# Fitting a nanobody to an endonuclease, side chain by side chain

A surface that mixes charged, nonpolar and backbone groups poses a chemical problem: a binder must cover the greasy parts without stranding polar atoms away from water. The target here, an endonuclease, presents such a site, where a helix bearing lysine, methionine and phenylalanine runs into a proline-rich loop near a tryptophan.

Target sequence, possibly one domain of the protein: MKIVWHSLPDFPDYEINRMGQIRRKSTGRVLKPFDDRRGYLRVSLNGKNVKVHILVAKMFVPNPHGYPIVDHKKGNKHDNRASQLEWCTIAENTRRAHALGLYPPPQEER

Starting nanobody (VHH): QVQLQESGGGLVQPGGSLRLSCSASGSTSSIFQLGWYRQALGKQRELVANILLAGVTNYIDSVKGRFTISRDNAKNMVYLQMNSLKPEDTAVYFCNAMTSESDDSDNVYDYWGQGTQVTVSS

Modelled complex:
Amino acid sequence: MKIVWHSLPDFPDYEINRMGQIRRKSTGRVLKPFDDRRGYLRVSLNGKNVKVHILVAKMFVPNPHGYPIVDHKKGNKHDNRASQLEWCTIAENTRRAHALGLYPPPQEER
Amino acid sequence: QVQLQESGGGLVQPGGSLRLSCSASGSTSSIFQLGWYRQALGKQRELVANILLAGVTNYIDSVKGRFTISRDNAKNMVYLQMNSLKPEDTAVYFCNAMTSESDDSDNVYDYWGQGTQVTVSS
Repeated sequence: MKIVWHSLPDFPDYEINRMGQIRRKSTGRVLKPFDDRRGYLRVSLNGKNVKVHILVAKMFVPNPHGYPIVDHKKGNKHDNRASQLEWCTIAENTRRAHALGLYPPPQEER
Repeated sequence: QVQLQESGGGLVQPGGSLRLSCSASGSTSSIFQLGWYRQALGKQRELVANILLAGVTNYIDSVKGRFTISRDNAKNMVYLQMNSLKPEDTAVYFCNAMTSESDDSDNVYDYWGQGTQVTVSS
């Protein structure tokens, strides 16, 4: 299967794909993400720690309604494939987390 | 802040074509999605097409094959080429830009143009 790599506009030395992998363009070396204390995977791009799922969503996941949150469809914060991400409201994000047993009941925001 | 200015609307006969343009100014480096929406009289505003950072485009079914969205990042422009126009395409067309404060934030801010009227009538 062919993997298509796209340049990151704000980090032109790096590329990203729909599987959530990020590599340095010059070497082709795929970066190893690290887990922050909240379970999200991050990579260091020019010394800046950036959340992988945010990069993937901004590159590949349509946001037709202007929703403010990128959420993992099945709650697996380590699965950053574009197909597993969606933009959602704060209320929907909290409702899904509650249904999965992750968070207490929400306050309504945005 | 992002400011958007649409142009290219007008009156056209069925089957005709129009090209809408939208120029973006201000803090444009934070834009990650650009789009065109439309609102017909008495109806809710609806997505027409959008384009993402990777160049991925999305269209509503009623315009697929007739409309093409494109962008020119160097000029901070987004375009909507509208071919084979139908009376049901009559609406005010709005340019939209979605931004976030940083690469690490999914807080999204919407910016809208003032709209440009497209009227398809014999």

All structures and outcomes here are computed predictions, not measurements. Residues are numbered sequentially along each chain, without an antibody numbering scheme. Each design is made from the best so far, the incumbent, and compared with it.

## D103E

The binder's Asp103, in CDR3, touches the target's Phe11 and lies near the like charge of target Asp10. Glutamate keeps the charge and adds a methylene.

The design scores about level with the starting nanobody, which remains the incumbent. Glu103 still touches Phe11, escapes Asp10 and forms a salt bridge with target Lys48. That bridge may add little because water already solvates both charges well.

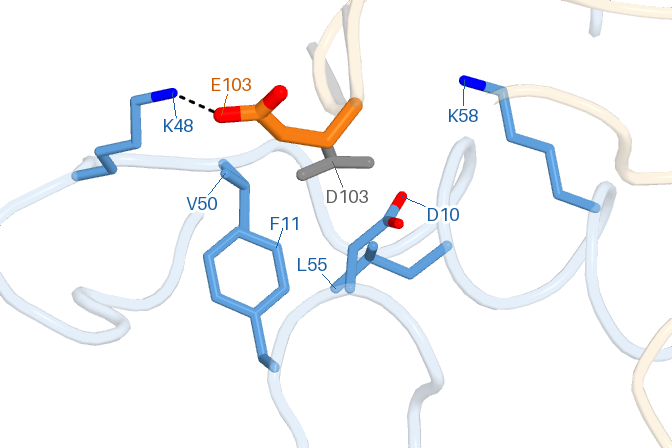
D103E near target Asp10, Phe11 and Lys48, with the old side chain in gray, the new one in orange and target residues in blue. These views use one predicted model apiece and draw its polar contacts as dashes; a bond that most other predictions lack is treated as absent in the text.

## S100M/D106A

Both replacements remove polar groups from CDR3. Ser100 hydrogen-bonds to the target's Lys58, while Asp106 lies against target Ile54, Ile69 and Val70 and hydrogen-bonds to the Val70 backbone.

The pair is predicted to bind more tightly and becomes the incumbent. Met100 settles against target Ile54, Lys58 and Trp87, Ala106 keeps only Ile69, and the binder's Ser102 loses its backbone hydrogen bond to Lys58. Nonpolar burial plausibly outweighs the lost hydrogen bonds, though neither replacement can be credited alone.

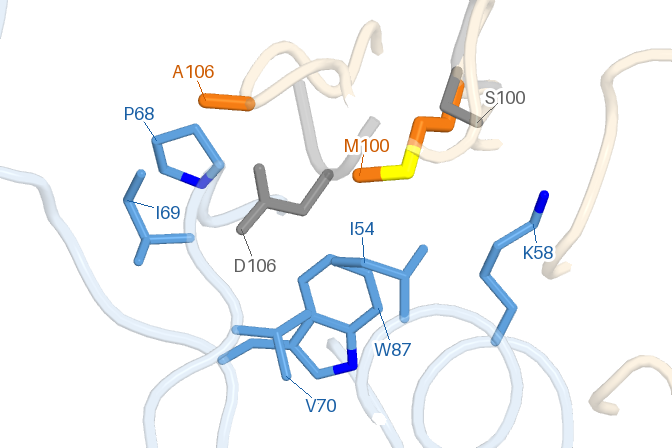
S100M/D106A with target Ile54, Lys58, Ile69, Val70 and Trp87.

## L53D/D103Y

Leu53 of CDR2 contacts the target's Pro9, Lys58 and Met59, and Asp103 of CDR3 now rests against target Val50. The first becomes an acid and the second an aromatic residue.

This design scores below the incumbent and is dropped. Asp53 loses Lys58, while Tyr103 hydrogen-bonds to target Asp10 and Lys58 and touches Phe11, Val50 and Leu55. Placing a charge against nonpolar Pro9 and Met59 may cost more than the tyrosine returns, but the two effects cannot be separated.

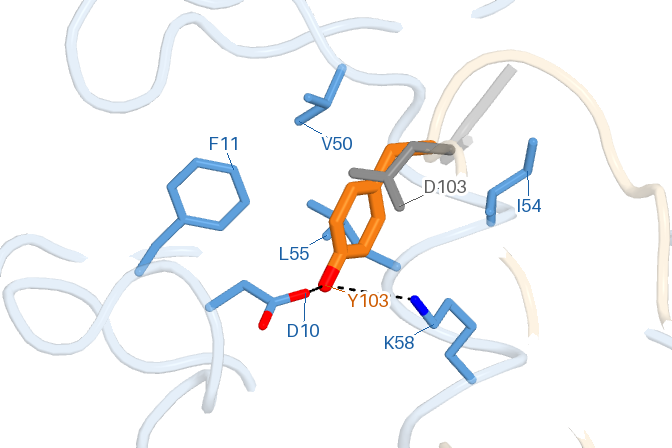
D103Y among target Asp10, Phe11, Val50, Leu55 and Lys58.

## D104T

Asp104, in CDR3, forms a salt bridge with the target's Arg42. Threonine is similar in size but neutral.

Predicted binding is essentially unchanged, so the incumbent stays. Thr104 makes no lasting contact with the target, which suggests that the salt bridge contributes little.

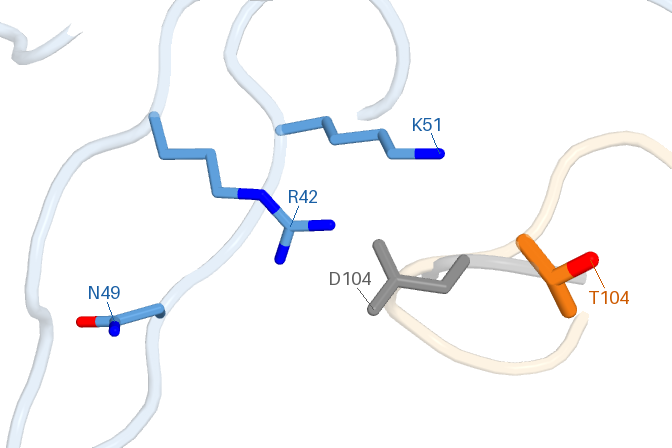
D104T beside target Arg42, Asn49 and Lys51.

## D104W

The same binder aspartate, paired with target Arg42, now gives way to a large indole ring.

The result is a predicted loss, and Asp104 is retained. Trp104 finds no stable partner. Threonine gives up the salt bridge without penalty, so the likelier cause is tryptophan's bulk or its effect on the loop's shape.

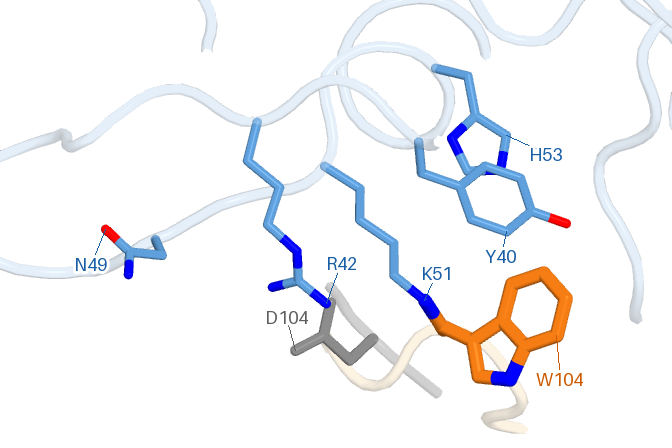
D104W with target Tyr40, Arg42, Asn49, Lys51 and His53.

## S29D

Ser29 of CDR1 only grazes the target's Asp10, and this replacement gives it a negative charge.

The design scores on a par with the incumbent and is not kept. Asp29 is just as marginal, probably too far from Asp10 and too solvated for repulsion to matter.

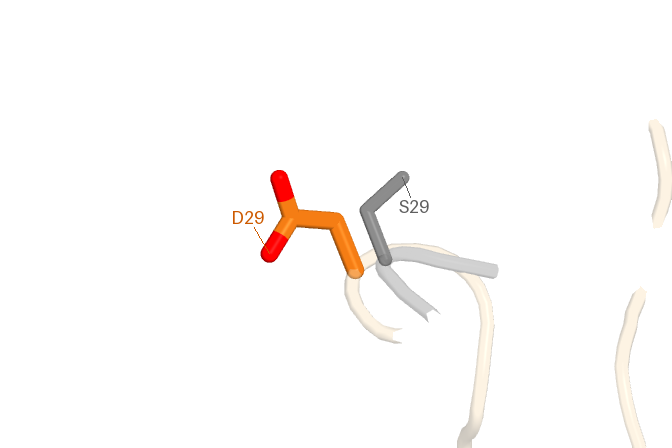
S29D, with no target residue close enough to be drawn.

## N58L

The binder's Asn58, in CDR2, sits against Pro62 in the target's loop. Leucine has a similar shape without the polar amide.

The replacement is expected to enhance affinity and is carried forward. Leu58 spans target Pro62 and Pro64, while binder Leu47 reaches Pro64 and binder Val56 reaches target Phe60, although binder Leu53 and Val108 shed some contacts. Proline rings offer hydrocarbon surface and no hydrogen-bond donor, so leucine is plausibly the better match.

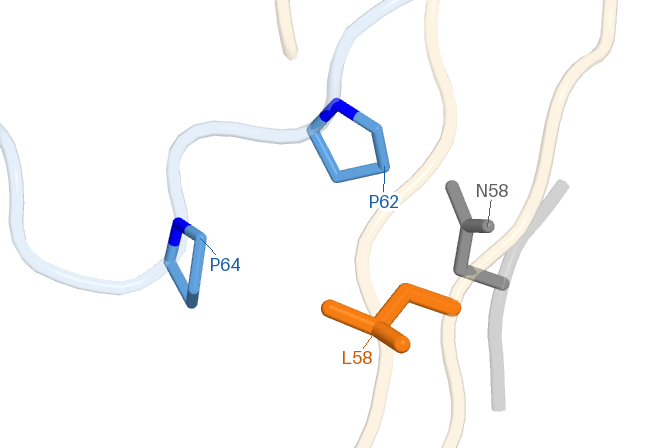
N58L against target Pro62 and Pro64.

## L52A

Leu52 of CDR2 lies across the target's Met59, Phe60, Val61 and Pro62, where helix turns into loop. Alanine trims it to a methyl group.

This design is predicted to bind more weakly and is set aside. Ala52 only brushes that stretch. Binder Gln33 and Leu53 pick up contacts, but apparently cannot make up for the lost nonpolar burial.

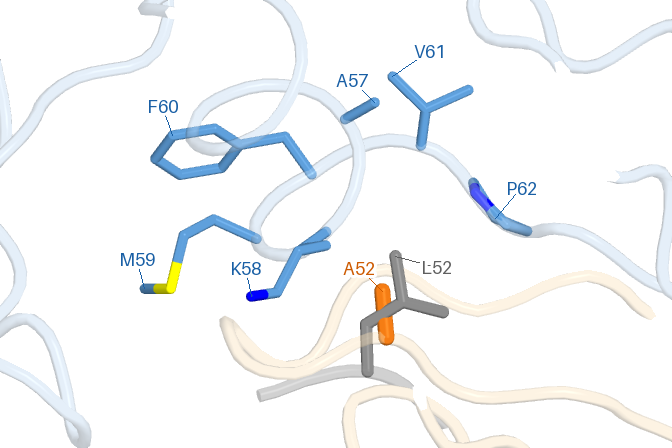
L52A facing target Met59, Phe60, Val61 and Pro62.

## F32M/D104I

Phe32 of CDR1 leans on the target's Lys58 and Trp87, while Asp104 of CDR3 pairs with target Arg42 and touches Lys51. Both become nonpolar, nonaromatic residues.

The design scores far below the incumbent and is discarded. Met32 keeps the same partners, Ile104 has no persistent contact, and binder Ala54 loses its backbone hydrogen bond to target Met59. A flexible chain may brace the interface less well than a flat ring, though isoleucine could also disturb CDR3.

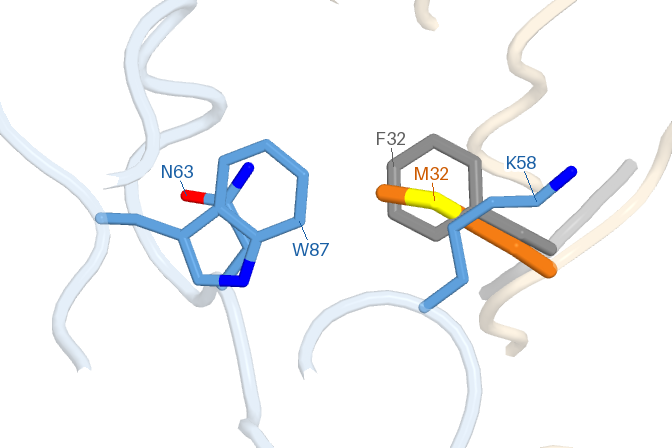
F32M with target Lys58, Asn63 and Trp87.

## A54T

Ala54 of CDR2 nestles against the target's His6, Met59 and Phe60, with a backbone-to-backbone hydrogen bond to Met59. Threonine adds a hydroxyl and a methyl group.

No clear change in affinity is predicted, and alanine stays. Thr54 keeps those neighbors and hydrogen-bonds to the Met59 backbone, but binder Leu52 loses Met59 and binder Val56 loses Phe60. The extra bulk seems to fit at its neighbors' expense.

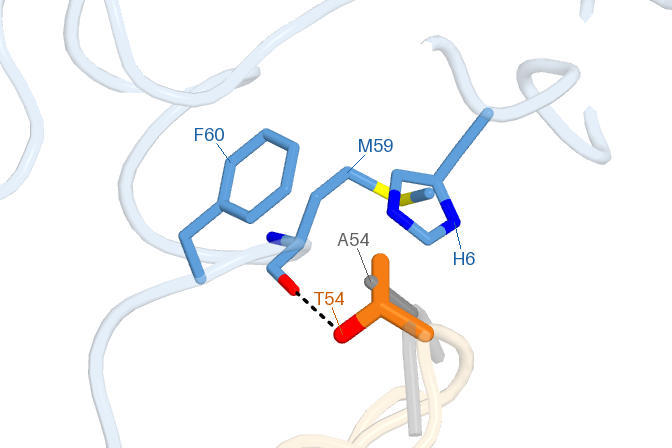
A54T beside target His6, Met59 and Phe60.

## A106E

Ala106 of CDR3 now just skims the target's Pro68 and Ile69. Glutamate returns an acid to this position, on a longer chain than the original.

The two designs score alike, leaving the incumbent in place. Glu106 reaches target Ile54 and Ile69, but the cost of holding a charge near them may cancel the added contact.

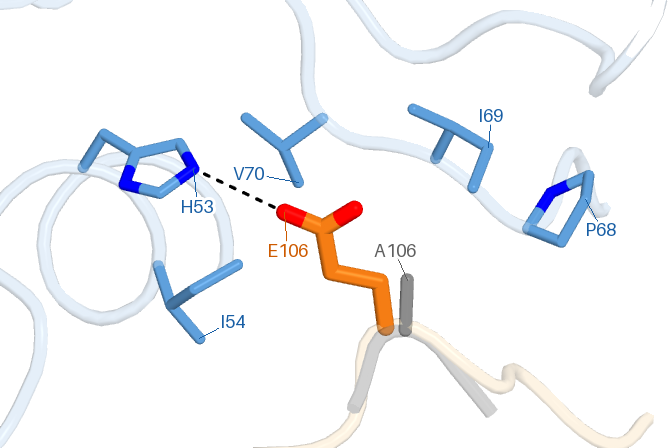
A106E near target Ile54, Pro68 and Ile69.

## L52I/D104N

Two conservative replacements come together. Leu52 of CDR2 covers target Met59 through Pro62, and Asp104 of CDR3 meets target Arg42 and Lys51.

The predicted loss is large, and neither is kept. Ile52 touches the same residues as leucine, while Asn104 trades the salt bridge for hydrogen bonds to the backbone of target Asn49 and Lys51. These contacts do not explain the drop. Isoleucine's branching near the backbone may fit poorly, but that effect is not isolated.

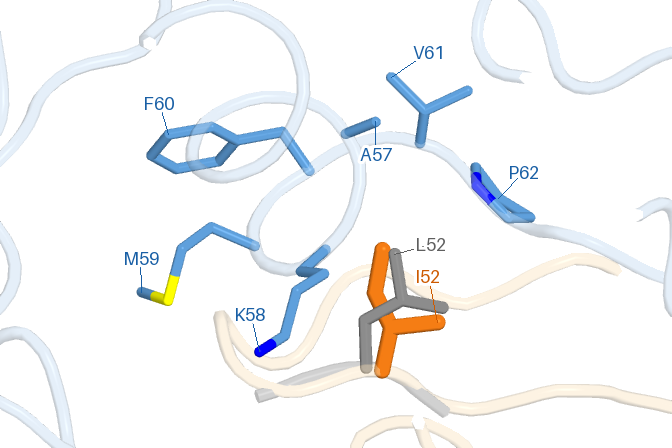
L52I against target Met59, Phe60, Val61 and Pro62.

## M98L

Met98 of CDR3 contacts Asn63 and Gly66 in the target's loop. Leucine is also nonpolar, but shorter and branched.

This design scores above the incumbent and takes its place. Leu98 has the same partners, so contacts alone give no explanation. With fewer rotatable bonds, leucine may give up less freedom on binding.

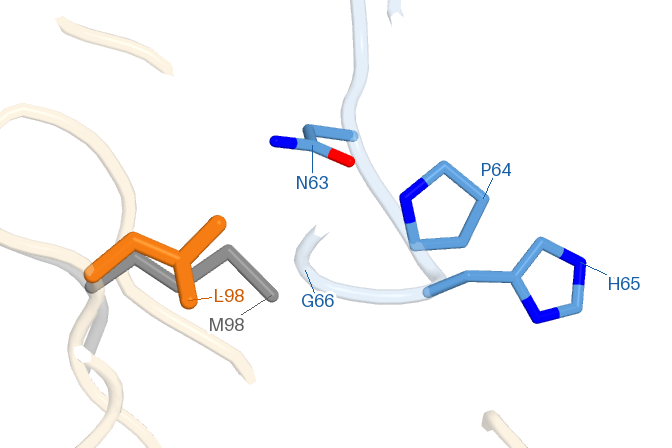
M98L alongside target Asn63, Pro64, His65 and Gly66.

## F32Y/A106D

Phe32 of CDR1, against target Lys58 and Trp87, gains a hydroxyl. Ala106 of CDR3, in faint contact with target Pro68, reverts to aspartate.

Together they are expected to reduce affinity, so the incumbent stands. Tyr32 keeps its partners and hydrogen-bonds to target Asn63, Asp106 makes only glancing contacts, and binder Met100 loses target Ile54. Desolvating either new polar group, or that lost contact, could be responsible.

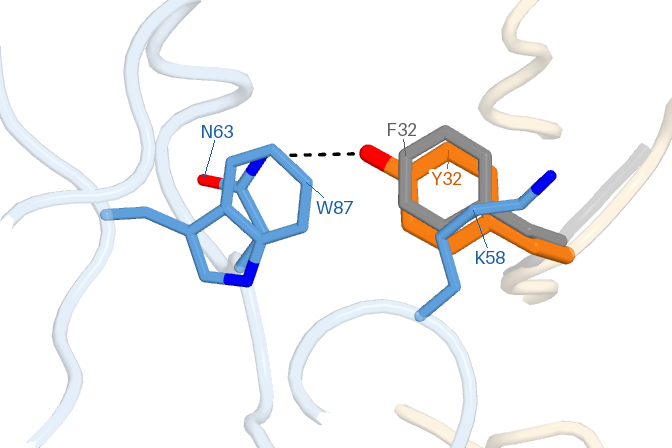
F32Y with target Lys58, Asn63 and Trp87.

## Q33F

Gln33 of CDR1 touches the target's Asn63 and hydrogen-bonds to its backbone. Phenylalanine puts a nonpolar ring in place of the amide.

The design is predicted to bind far worse and is rejected. No reliable bound arrangement emerges, so new contacts cannot be assigned. The ring cannot supply the hydrogen bond and may also crowd the target's loop.

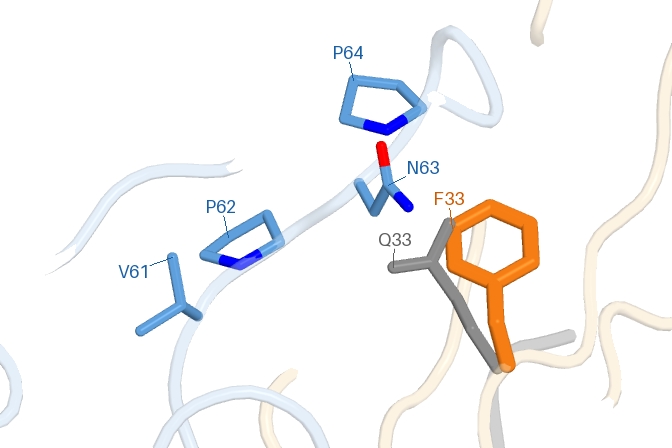
Q33F near target Val61, Pro62, Asn63 and Pro64.

## D104V/V108W

Both positions lie in CDR3. In this incumbent Asp104 has no consistent target contact, and Val108 rests on target Pro68 and Trp87.

The pair scores below the incumbent and is not adopted. Val104 scarcely reaches target Asn49, while Trp108 contacts target Gly66, Tyr67 and Trp87 and hydrogen-bonds to the Tyr67 backbone. Binder Leu98 loses Gly66 and binder Met100 loses Trp87, so the indole may displace useful neighbors, though valine may share the blame.

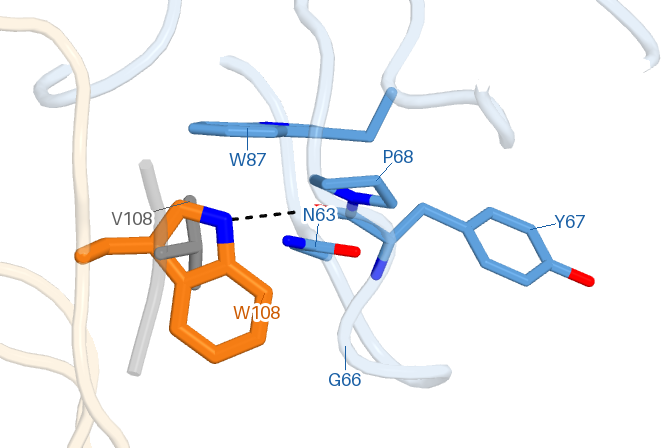
V108W among target Gly66, Tyr67, Pro68 and Trp87.

## L52A/A54L

This design swaps a large and a small side chain within CDR2. Leu52 covers target Met59 through Pro62, and Ala54 touches target His6, Met59 and Phe60 while hydrogen-bonding to the Met59 backbone.

Predicted binding is much weaker, and the incumbent is kept. The complex cannot be modelled with confidence. L52A is already unfavorable alone, and leucine at position 54 may compound this by forcing the backbones apart.

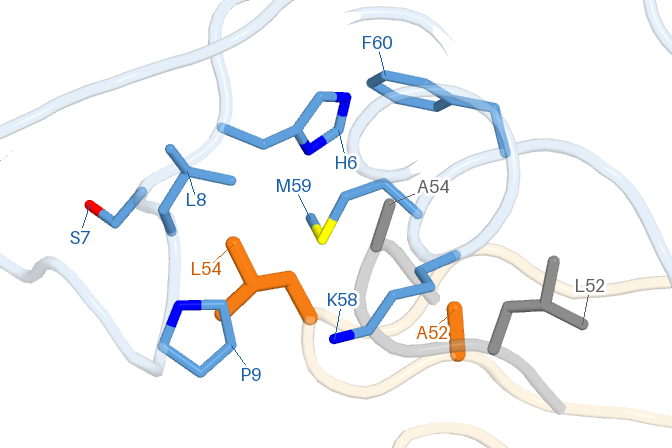
L52A/A54L with target His6, Pro9, Lys58, Met59 and Phe60.

## The resulting nanobody

The best design carries N58L/M98L/S100M/D106A. It scores far above the starting nanobody, and its interface is predicted with confidence.

Final sequence: QVQLQESGGGLVQPGGSLRLSCSASGSTSSIFQLGWYRQALGKQRELVANILLAGVTLYIDSVKGRFTISRDNAKNMVYLQMNSLKPEDTAVYFCNALTMESDDSANVYDYWGQGTQVTVSS

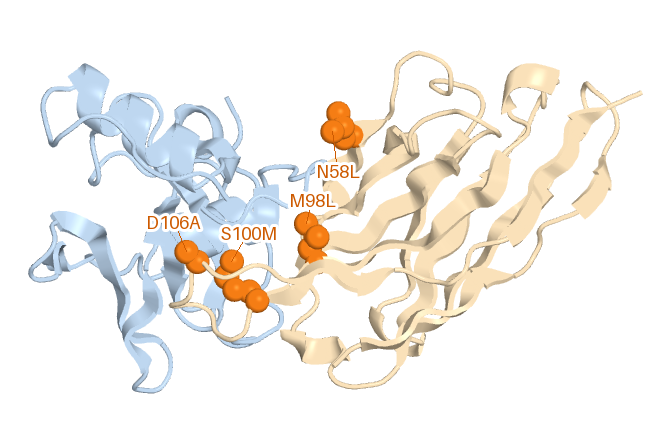
The whole final complex, with the target in pale blue, the binder in pale orange and side chains that differ from the start as orange spheres.

## What this target wants from a binder

The predictions favor medium-sized nonpolar side chains over the target's helix and proline-rich loop. In CDR2, Leu52 covers target Met59 through Pro62, and Leu58 covers Pro62 and Pro64. In CDR3, Leu98 meets target Asn63 and Gly66, while Met100, favored jointly with Ala106, joins CDR1's Phe32 against target Lys58 and Trp87.

They also favor keeping hydrogen bonds to the target's backbone, from binder Gln33 to Asn63 and from a small residue at binder position 54 to Met59. Changing the charge at binder positions 29, 104 or 106, or lengthening the acid at 103, brings no predicted gain on its own.

The clearest things to avoid in the binder are alanine at 52, phenylalanine at 33 and tryptophan at 104. Replacing Phe32, or introducing Ile52, Asp53, Leu54 or Trp108, is also suspect, though each appears only in a paired replacement. Overall, the predictions favor a close nonpolar fit that preserves those backbone hydrogen bonds over larger side chains that merely touch more of the target.